A binder at this site had to cover a mixed surface, where hydrophobic side chains from a helix and neighboring strands lay among lysines, aspartates and an arginine. The chemical problem was to bury the nonpolar groups without depriving the charged ones of water or a partner. The target was a Bacillota methylase involved in ubiquinone/menaquinone biosynthesis, and the binder was a nanobody. Every structure and binding outcome here was predicted from a modeled interface, not measured.

Target sequence: MEIKWEQEWDKIYKDQGEVQIDVLPTARVAADIFRKNNCKNIMDLGCGTGRHSIYLAERGFKIYATDISETGLEITRSKAERLNLSNIEFKQHDMRNISFYNDSFDGILCLWTTGHGTLEDSRENVNEIYRVLKPNGVVVIDYVSIDDENYGKGKAIEKDTFINNVEGEENIPHHYSTAEELKELYSNFSKINIIPIDYYFNDKYGNKHTIKAFVVISIK

Starting nanobody, the first incumbent (the best design so far): QVQLVESGGGLVQAGGSLRLSCAASGFTSSTDVMAWFRRAPGKEREFVAAIFGSEDTTFYTDSVKGRFTISRDHAKNTVSLQMNSLRPEDTAVYYCATLSYLNITSYWGQGTRVTVSA

Predicted starting complex, target first:
């Protein structure tokens, strides 16, 4: 099955407008990590409507806000213009084929983005992250756990991957991870730290949600 | 140099409580991650709980949720694990750990043994 990633995410952002405006606690951690490691060029991979790109740009990082959806990027660009932020550049790309040269970034942030595909899609993404990070570059990225409440809902298309299981994302596959799987995916990184996290949020209808995830903090 | 020293382990009956403490020296940032891990005999070390950020955001493995509480005292530079309603499967060596954000370096304590008898 060929999934039209750009079209599906464009529909979500067009239907919902600006989504999730609150900066995640993991993005605050990532900013601290990037600062302590003298990271200056940061890619926000899968930036959506830009909450973390804006947050990092306001803290002086040079940000490459990237997403597969041009609609999400347009929303992010408009926010940056209103805030007079000149330290953000924008790039549309598929995270499995990142449109930058080897060794381009000091840091990569990728939150609430991964797992929108199969396990092999995740592997391609991790390989591309590794490629575009500079030596000693840092990635902070999260993955939804097999312990999440949406695990097993919808239709299985392979082990631990389901489609039609998340409201509003019915046509997007969702792959769920274990810590063991993540250790294997990141085995080429020189340091690998995997920390379980529960995220909490209210959707646009006021319903409370919990996401059970892993945060991976790795260094090339 | 970061050093971590655990205390508070011991023998306790099922249903009982223990409080573990970890004193950190050389640890100067309240935004670094502090965590507890445990290793049961014959098993791999597993995550138990973590606390990080200026808001003291906490995370727990499912088997300890509602029973264990991680906290830290920024003034004393200590992290604690309150363990209530202990079960025999909680028997393990408990390790205090920190992730220093500089160079993403992990530091580990020597561990403290907790034994929960039936």
């Amino acid at each position: 099955m060929e999934i039209k990633w750009e079209q599906e995410w464009d529909k979500i952002y067009k239907d919902q407008g600006e989504v999730q405006i609150d900066v995640l606690p993991t993005a605050r951690v990532a900013a601290d990590i990037f600062r302590k490691n003298n990271c200056k060029n940061i890619m926000d991979l899968g930036c959506g409507t830009g909450r973390h790109s804006i947050y990092l740009a306001e803290r002086g990082f040079k940000i490459y806000a990237t997403d597969i959806s041009e609609t999400g990027l347009e929303i992010t660009r408009s926010k940056a213009e209103r805030l007079n932020l000149s330290n953000i550049e924008f790039k549309q790309h598929d995270m499995r084929n990142i449109s930058f040269y080897n060794d381009s970034f000091d840091g990569i942030l990728c939150l609430w983005t991964t797992g929108h595909g199969t396990l092999e899609d995740s592997r391609e993404n991790v390989n591309e992250i590794y490629r575009v990070l500079k030596p000693n570059g840092v990635v902070v990225i999260d993955y939804v756990s097999i312990d999440d409440e949406n695990y097993g809902k919808g239709k299985a298309i392979e082990k631990d991957t389901f489609i039609n299981n998340v409201e509003g994302e019915e046509n997007i596959p969702h792959h769920y991870s274990t810590a063991e799987e993540l250790k294997e995916l990141y085995s080429n990184f020189s340091k690998i730290n995997i920390i379980p996290i529960d995220y909490y949020f209210n959707d646009k209808y006021g319903n409370k949600h919990t996401i059970k995830a892993f945060v991976v903090i790795s260094i090339k | 140099q970061v050093q971590l020293v655990e205390s508070g382990g011991g023998l306790v009956q099922a249903g009982g409580s223990l409080r573990l403490s970890c004193a950190a020296s050389g640890f100067t940032s309240s935004t670094d991650v502090m965590a507890w891990f445990r290793r049961a005999p014959g098993k791999e070390r597993e995550f138990v709980a973590a606390i990080f950020g200026s808001e003291d955001t906490t995370f727990y493995t499912d088997s300890v949720k509602g029973r264990f509480t991680i906290s830290r005292d920024h003034a004393k530079n200590t992290v604690s694990l309150q363990m209530n309603s202990l079960r025999p499967e909680d028997t393990a060596v408990y390790y205090c750990a920190t992730l220093s954000y500089l160079n993403i370096t992990s530091y580990w304590g020597q561990g403290t043994r907790v034994t929960v008898s039936a």

## Variant 1: T31S+Y101F+N103L

Predicted affinity decreased sharply with T31S+Y101F+N103L. In the incumbent, CDR3 residue Tyr101 lay against the target helix at Val29, Asp32, Ile33 and Lys36. Binder Asn103 made backbone hydrogen bonds to target Asn37 and Lys191, while binder Thr31 only grazed Lys36 on the helix. The variant could not be placed reliably, and no single mutation could be blamed.

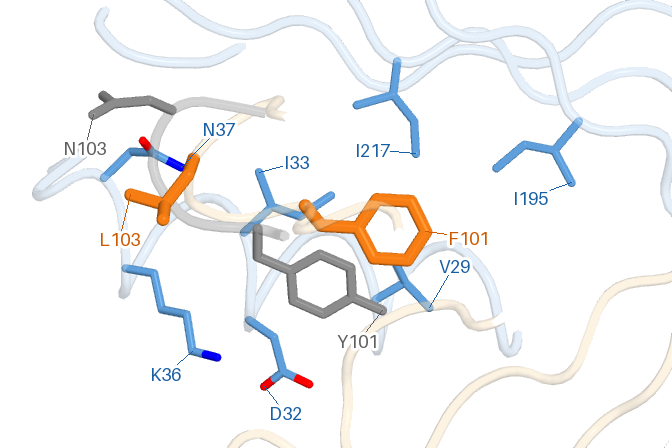
Y101F and N103L are overlaid on the incumbent's pose, with old side chains gray, new ones orange and target residues, including Ile33, Lys36 and Asn37, blue. Here and below, any dashes link polar atoms that lie close in one sampled model; the text follows the consensus of the predictions, so the two can differ.

## Variant 2: L99T

L99T was predicted to be severely damaging. Leu99 in CDR3 had rested on target Asn193, and the threonine variant found no convincing binding mode. A shorter, more polar side chain probably filled this space poorly.

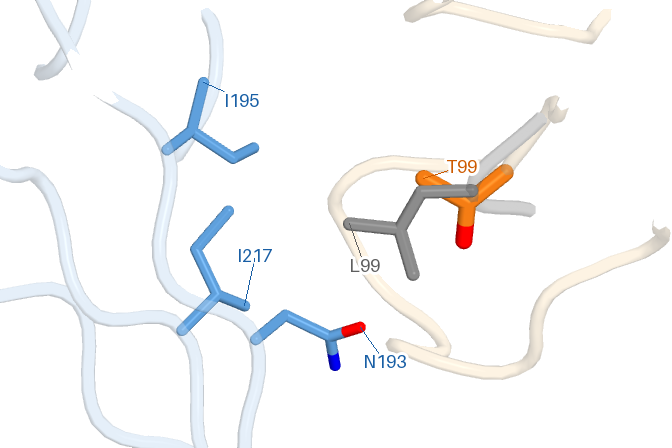
L99T is overlaid on the incumbent's pose near target Asn193, Ile195 and Ile217.

## Variant 3: L99V

L99V was also disfavored, though less heavily. No dependable model emerged to show what replaced leucine's contact with target Asn193. Valine resembles threonine in shape but is nonpolar, which suggested that the position needed leucine's reach as well as its hydrophobicity.

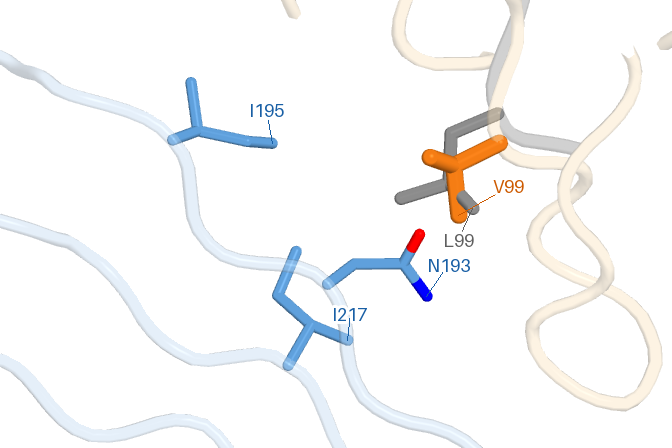
L99V is shown with target Asn193, Ile195 and Ile217.

## Variant 4: V33T

V33T increased predicted affinity and was carried forward. Val33 in CDR1 had no consistent partner, whereas threonine brushed target Ile195. Binder Tyr101 also stopped packing against target Lys36. A hydroxyl may have suited this lightly engaged position, but the contacts did not explain the gain.

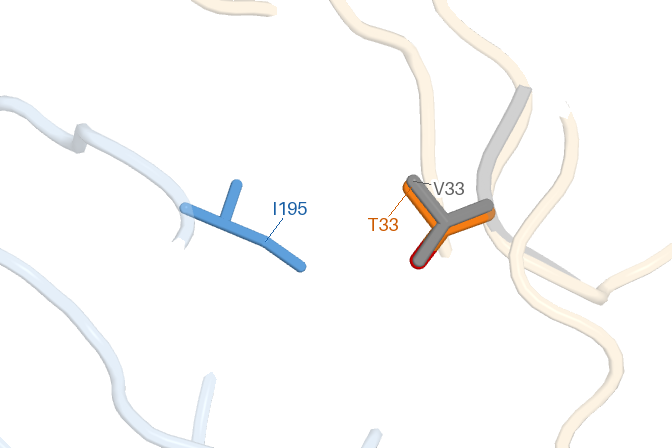
V33T is shown beside target Ile195.

## Variant 5: F59I+I104L+T105D

The calculation favored F59I+I104L+T105D, making it the incumbent. In CDR3, Asp105 formed a salt bridge with target Lys191 where threonine had offered a hydrogen bond, a plausible benefit of pairing opposite charges. Binder Leu104 kept target Ile33, Ile217 and Ile219 but exchanged Val138 for Ser218. In CDR2, Ile59 covered target Pro196 and Ile197, as phenylalanine had. The gain could be credited only to the set.

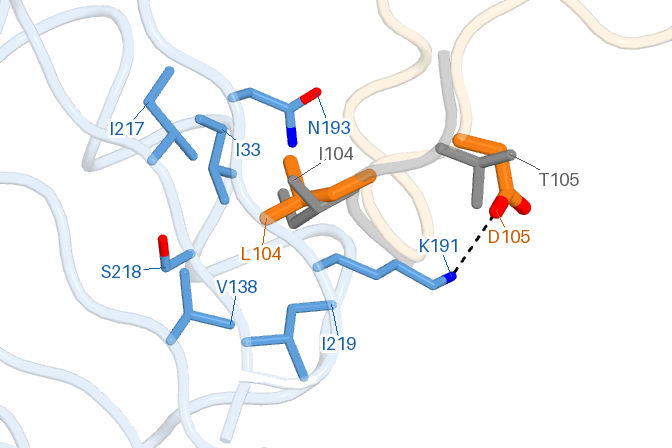
I104L and T105D appear among target Ile33, Lys191, Ile217 and Ile219.

## Variant 6: I59F+S106L

I59F+S106L brought a large decrease in predicted affinity. Binder Phe59 reached target Ile195 as well as Pro196 and Ile197. Binder Leu106 skimmed target Asn193, where serine had made no lasting contact. Touching more of the target did not help, and the contacts offered no clear cause for the loss.

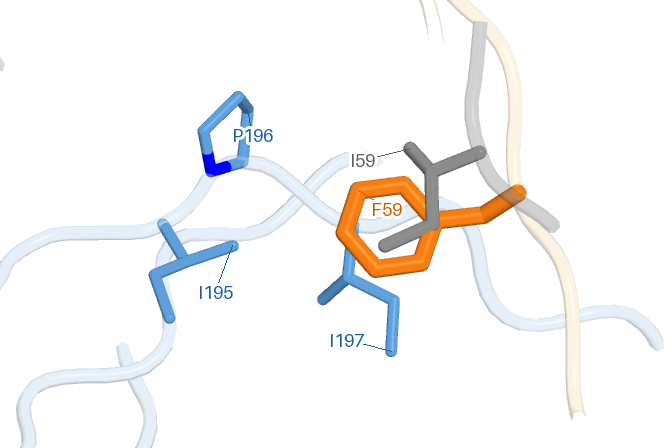
I59F is shown against target Ile195, Pro196 and Ile197.

## Variant 7: I59F

On its own, I59F was strongly disfavored. The ring retained target Ile197 but lost Pro196. This reversal was enough for a large penalty without S106L, and it suggested that a compact aliphatic side chain fitted this strand better than a flat aromatic one.

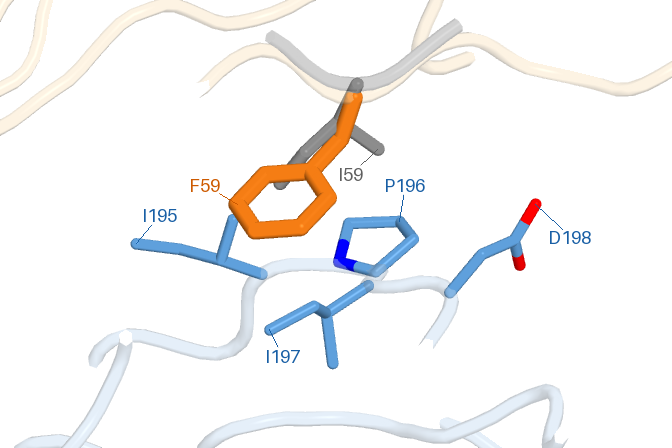
I59F appears alongside target Ile195 through Asp198.

## Variant 8: S29D+E55D+N103R

S29D+E55D+N103R was predicted to be highly damaging. Binder Asp29 touched target Lys36 without serine's hydrogen bond, while binder Asp55 preserved glutamate's salt bridge to target Arg28. Binder Arg103 bonded to the backbone of target Asn37 and reached Asn136 and Ile219, but asparagine's backbone bond to target Lys191 was gone. The nanobody shifted, separating its Leu99 from target Asn193 and its Tyr101 from target Val29. Accommodating the long arginine may have contributed, although it was not tested alone.

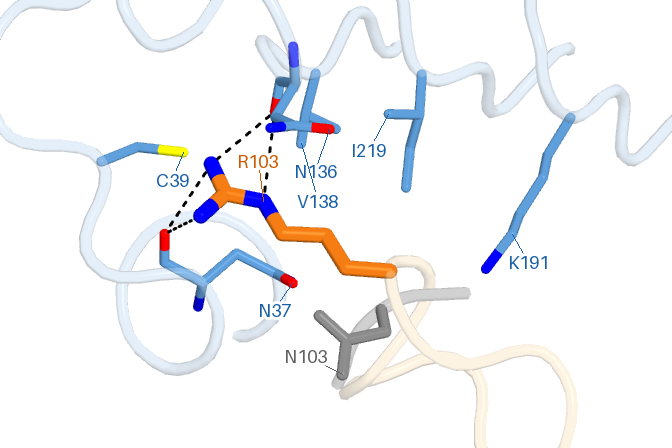
N103R is shown with target Asn37, Asn136, Lys191 and Ile219.

## Variant 9: T57L+I59Y+N103F

Predicted affinity fell steeply for T57L+I59Y+N103F. Binder Leu57 added target Arg28 to threonine's contact with Pro25, and binder Phe103 kept that position's backbone bonds. However, binder Tyr59 lost target Pro196, and binder Leu104 lost target Ile33. The result was consistent with an aromatic ring fitting poorly at position 59, without isolating that effect.

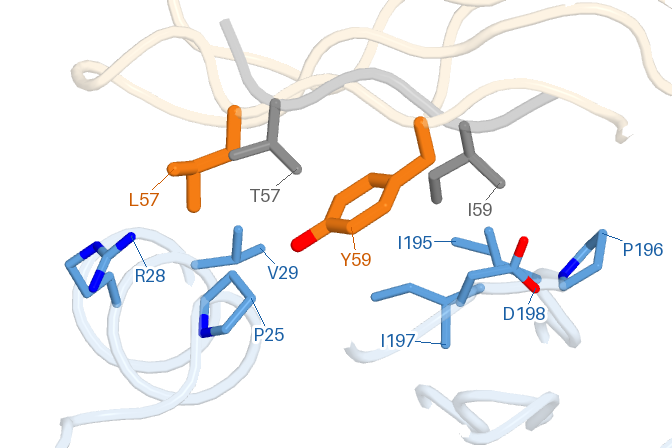
I59Y and T57L appear near target Pro25, Arg28, Pro196 and Ile197.

## Variant 10: L104I+S106L

L104I+S106L was predicted to be advantageous and became the incumbent. The restored binder Ile104 kept target Ile33 and Ile219, trading Ile217 and Ser218 for Asn37 and Val138. Binder Leu106 lay against target Ile195, whereas serine had been unengaged. Both mutated positions gained backbone hydrogen bonds to target Asn193.

The nanobody also moved. Its Phe37 met target Pro196, its Phe47 slid from that proline to Ile197, and its Ile59 reached target Pro25, while its Asp62 gave up a salt bridge to target Lys212. Better seating of CDR3 along the strand may have explained the gain, but the two mutations' shares were unresolved.

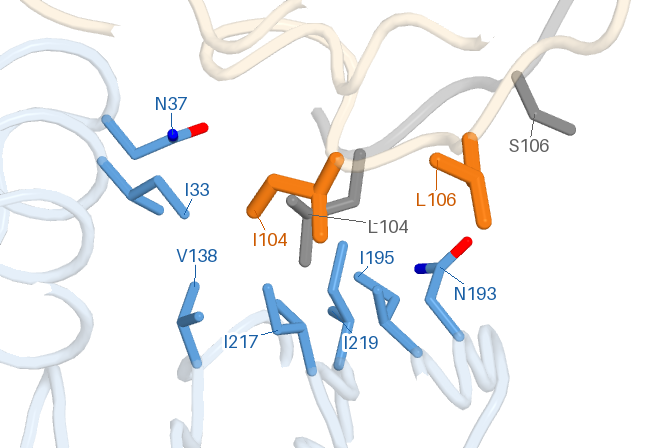
L104I and S106L are shown with target Ile33, Val138, Asn193, Ile195 and Ile219.

## Variant 11: L99D

The calculation heavily disfavored L99D. Binder Leu99 had by now settled against target Ile217, and aspartate left no credible complex. Burying a carboxylate against hydrocarbon was probably costly, and like threonine and valine, aspartate lacked leucine's nonpolar bulk.

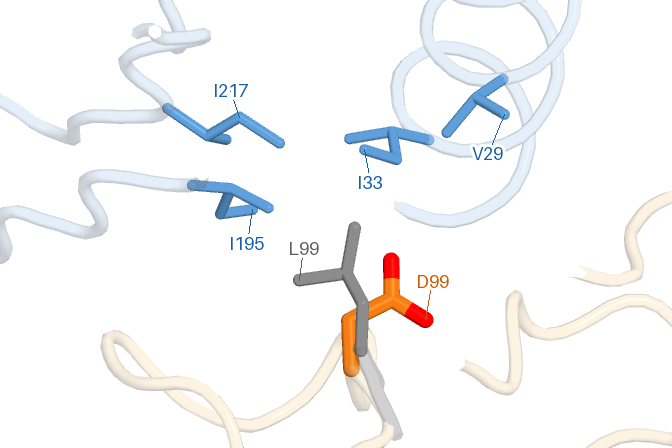
L99D is overlaid on the incumbent's pose near target Val29, Ile33, Ile195 and Ile217.

## Variant 12: T33I+Y101L+I104L

With T33I+Y101L+I104L, predicted affinity decreased. Binder position 33 only grazed target Val29 with either side chain. Binder Leu101 held target Ile33 and Lys36 but lost Val29 and Asp32, while binder Leu104 swapped target Asn37 for Ile217. Elsewhere, binder Ser29 lost its hydrogen bond to target Lys36, and binder Glu46 approached the like-charged target Asp198. Thinner coverage of the helix was one plausible cost.

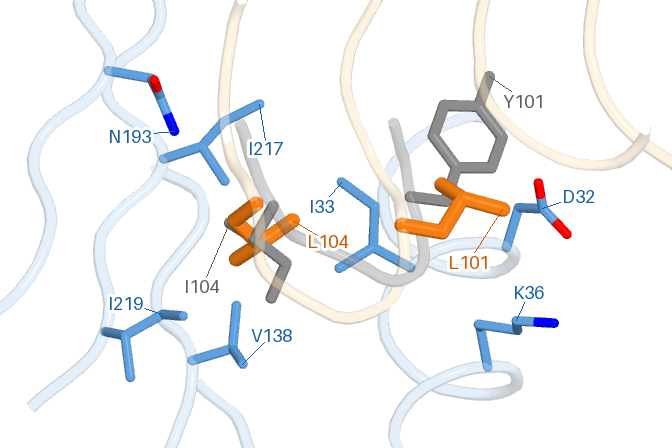
I104L and Y101L appear among target Ile33, Lys36, Val138 and Ile217.

## Variant 13: I104W

I104W was predicted to be very damaging. Binder Ile104 had nestled between helix and strands, among target Ile33, Asn37, Val138 and Ile219. Tryptophan gave no trustworthy arrangement, most likely because its indole was too large for that space.

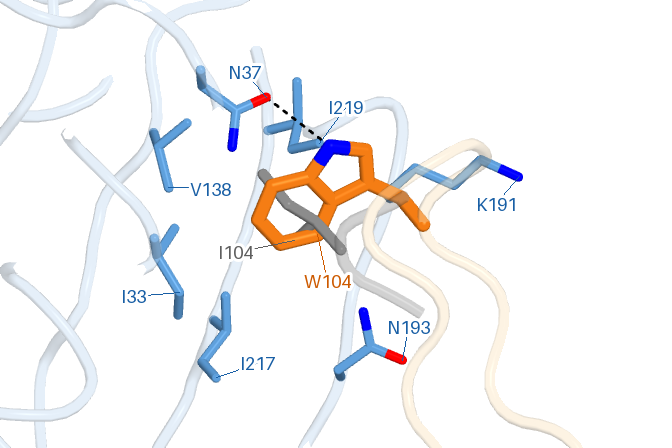
I104W is shown with target Ile33, Asn37, Val138 and Ile219.

## Variant 14: F52L

F52L greatly decreased predicted affinity. Phe52 in CDR2 had spanned target Pro25 and Val29, but leucine reached only the valine. Although binder Thr57 picked up the proline, binder Asp62 lost its packing and backbone bond with target Tyr200. The broad ring seemed both to cover a turn of the helix and to help orient the framework.

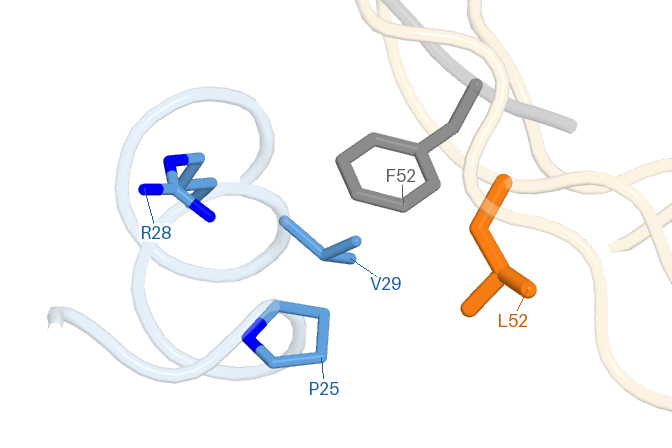
F52L appears beside target Pro25, Arg28 and Val29.

## Variant 15: Y101V+L102M

Y101V+L102M was strongly disfavored by the calculation. Binder Val101 kept the backbone bond to target Asn37 but no longer covered Val29 or Asp32 on the helix. Binder Met102 leaned on target Lys36, which leucine had scarcely met. That lysine gained hydrogen bonds with binder Thr31 but lost binder Ser29 and Asp32 as partners. The new contacts apparently could not offset these losses.

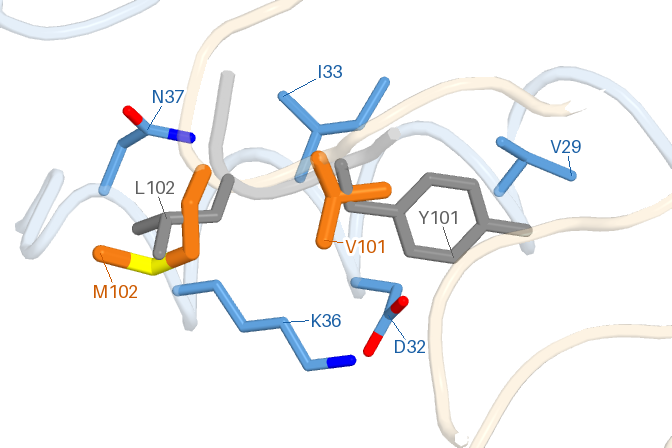
Y101V and L102M are shown along target Val29, Asp32, Ile33, Lys36 and Asn37.

## Variant 16: Y101L+I104L

A large drop in predicted affinity followed Y101L+I104L. Binder Leu101 lost target Val29, and binder Leu104 again traded target Asn37 for Ile217. Target Lys36 lost its bonds to binder Ser29 and Asp32, and target Tyr200 its backbone bond to binder Tyr60. Variant 12 had suffered less, suggesting that T33I softened the penalty in this background, though that position's faint contact did not show how.

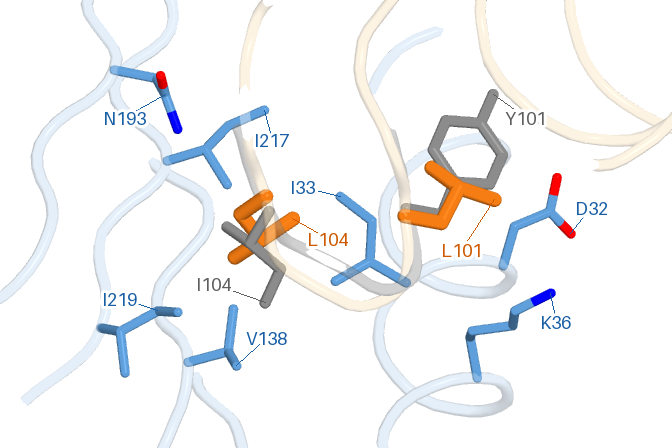
I104L and Y101L are drawn with target Asp32, Ile33, Lys36, Ile217 and Ile219.

## The resulting design

Variant 10 was the best overall. It differed from the start by V33T+F59I+T105D+S106L, with far higher predicted affinity and a confidently modeled interface.

Final sequence: QVQLVESGGGLVQAGGSLRLSCAASGFTSSTDTMAWFRRAPGKEREFVAAIFGSEDTTIYTDSVKGRFTISRDHAKNTVSLQMNSLRPEDTAVYYCATLSYLNIDLYWGQGTRVTVSA

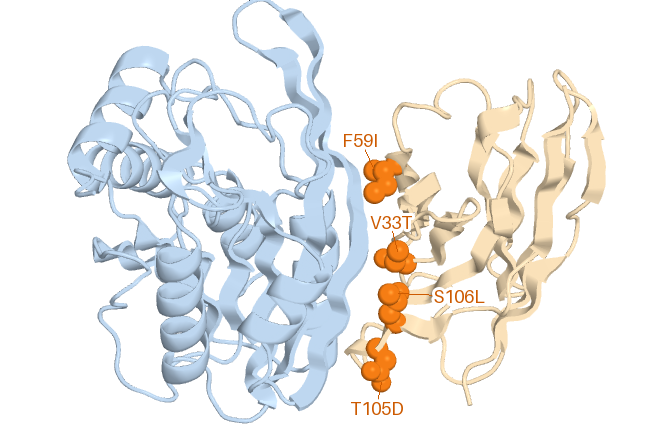
The whole final complex shows the target in pale blue and the binder in pale orange, with side chains that differ from the start as orange spheres.

## What the target wanted

The predictions favored broad aromatic side chains on the target helix, with binder Phe52 over target Pro25 and Val29, and binder Tyr101 along the stretch from Val29 to Lys36. The case for tyrosine was less direct, since it was only replaced in combinations. Toward the strands, they favored aliphatic residues of matching size: binder Ile59 on target Ile197, binder Leu99 on target Ile217, and binder Ile104 among target Ile33, Val138 and Ile219, accompanied by binder Leu106 on target Ile195.

Around this core, the preferred model paired binder Asp105 with target Lys191, and binder Ser29 and Asp32 with target Lys36. It also kept a small polar threonine at binder position 33, and backbone hydrogen bonds to target Asn37, Lys191, Asn193 and Tyr200. The binder changes to avoid, by these calculations, were a smaller or charged residue at 99, an aromatic ring at 59, tryptophan at 104, leucine at 52, and combinations that replaced Tyr101 or Asn103.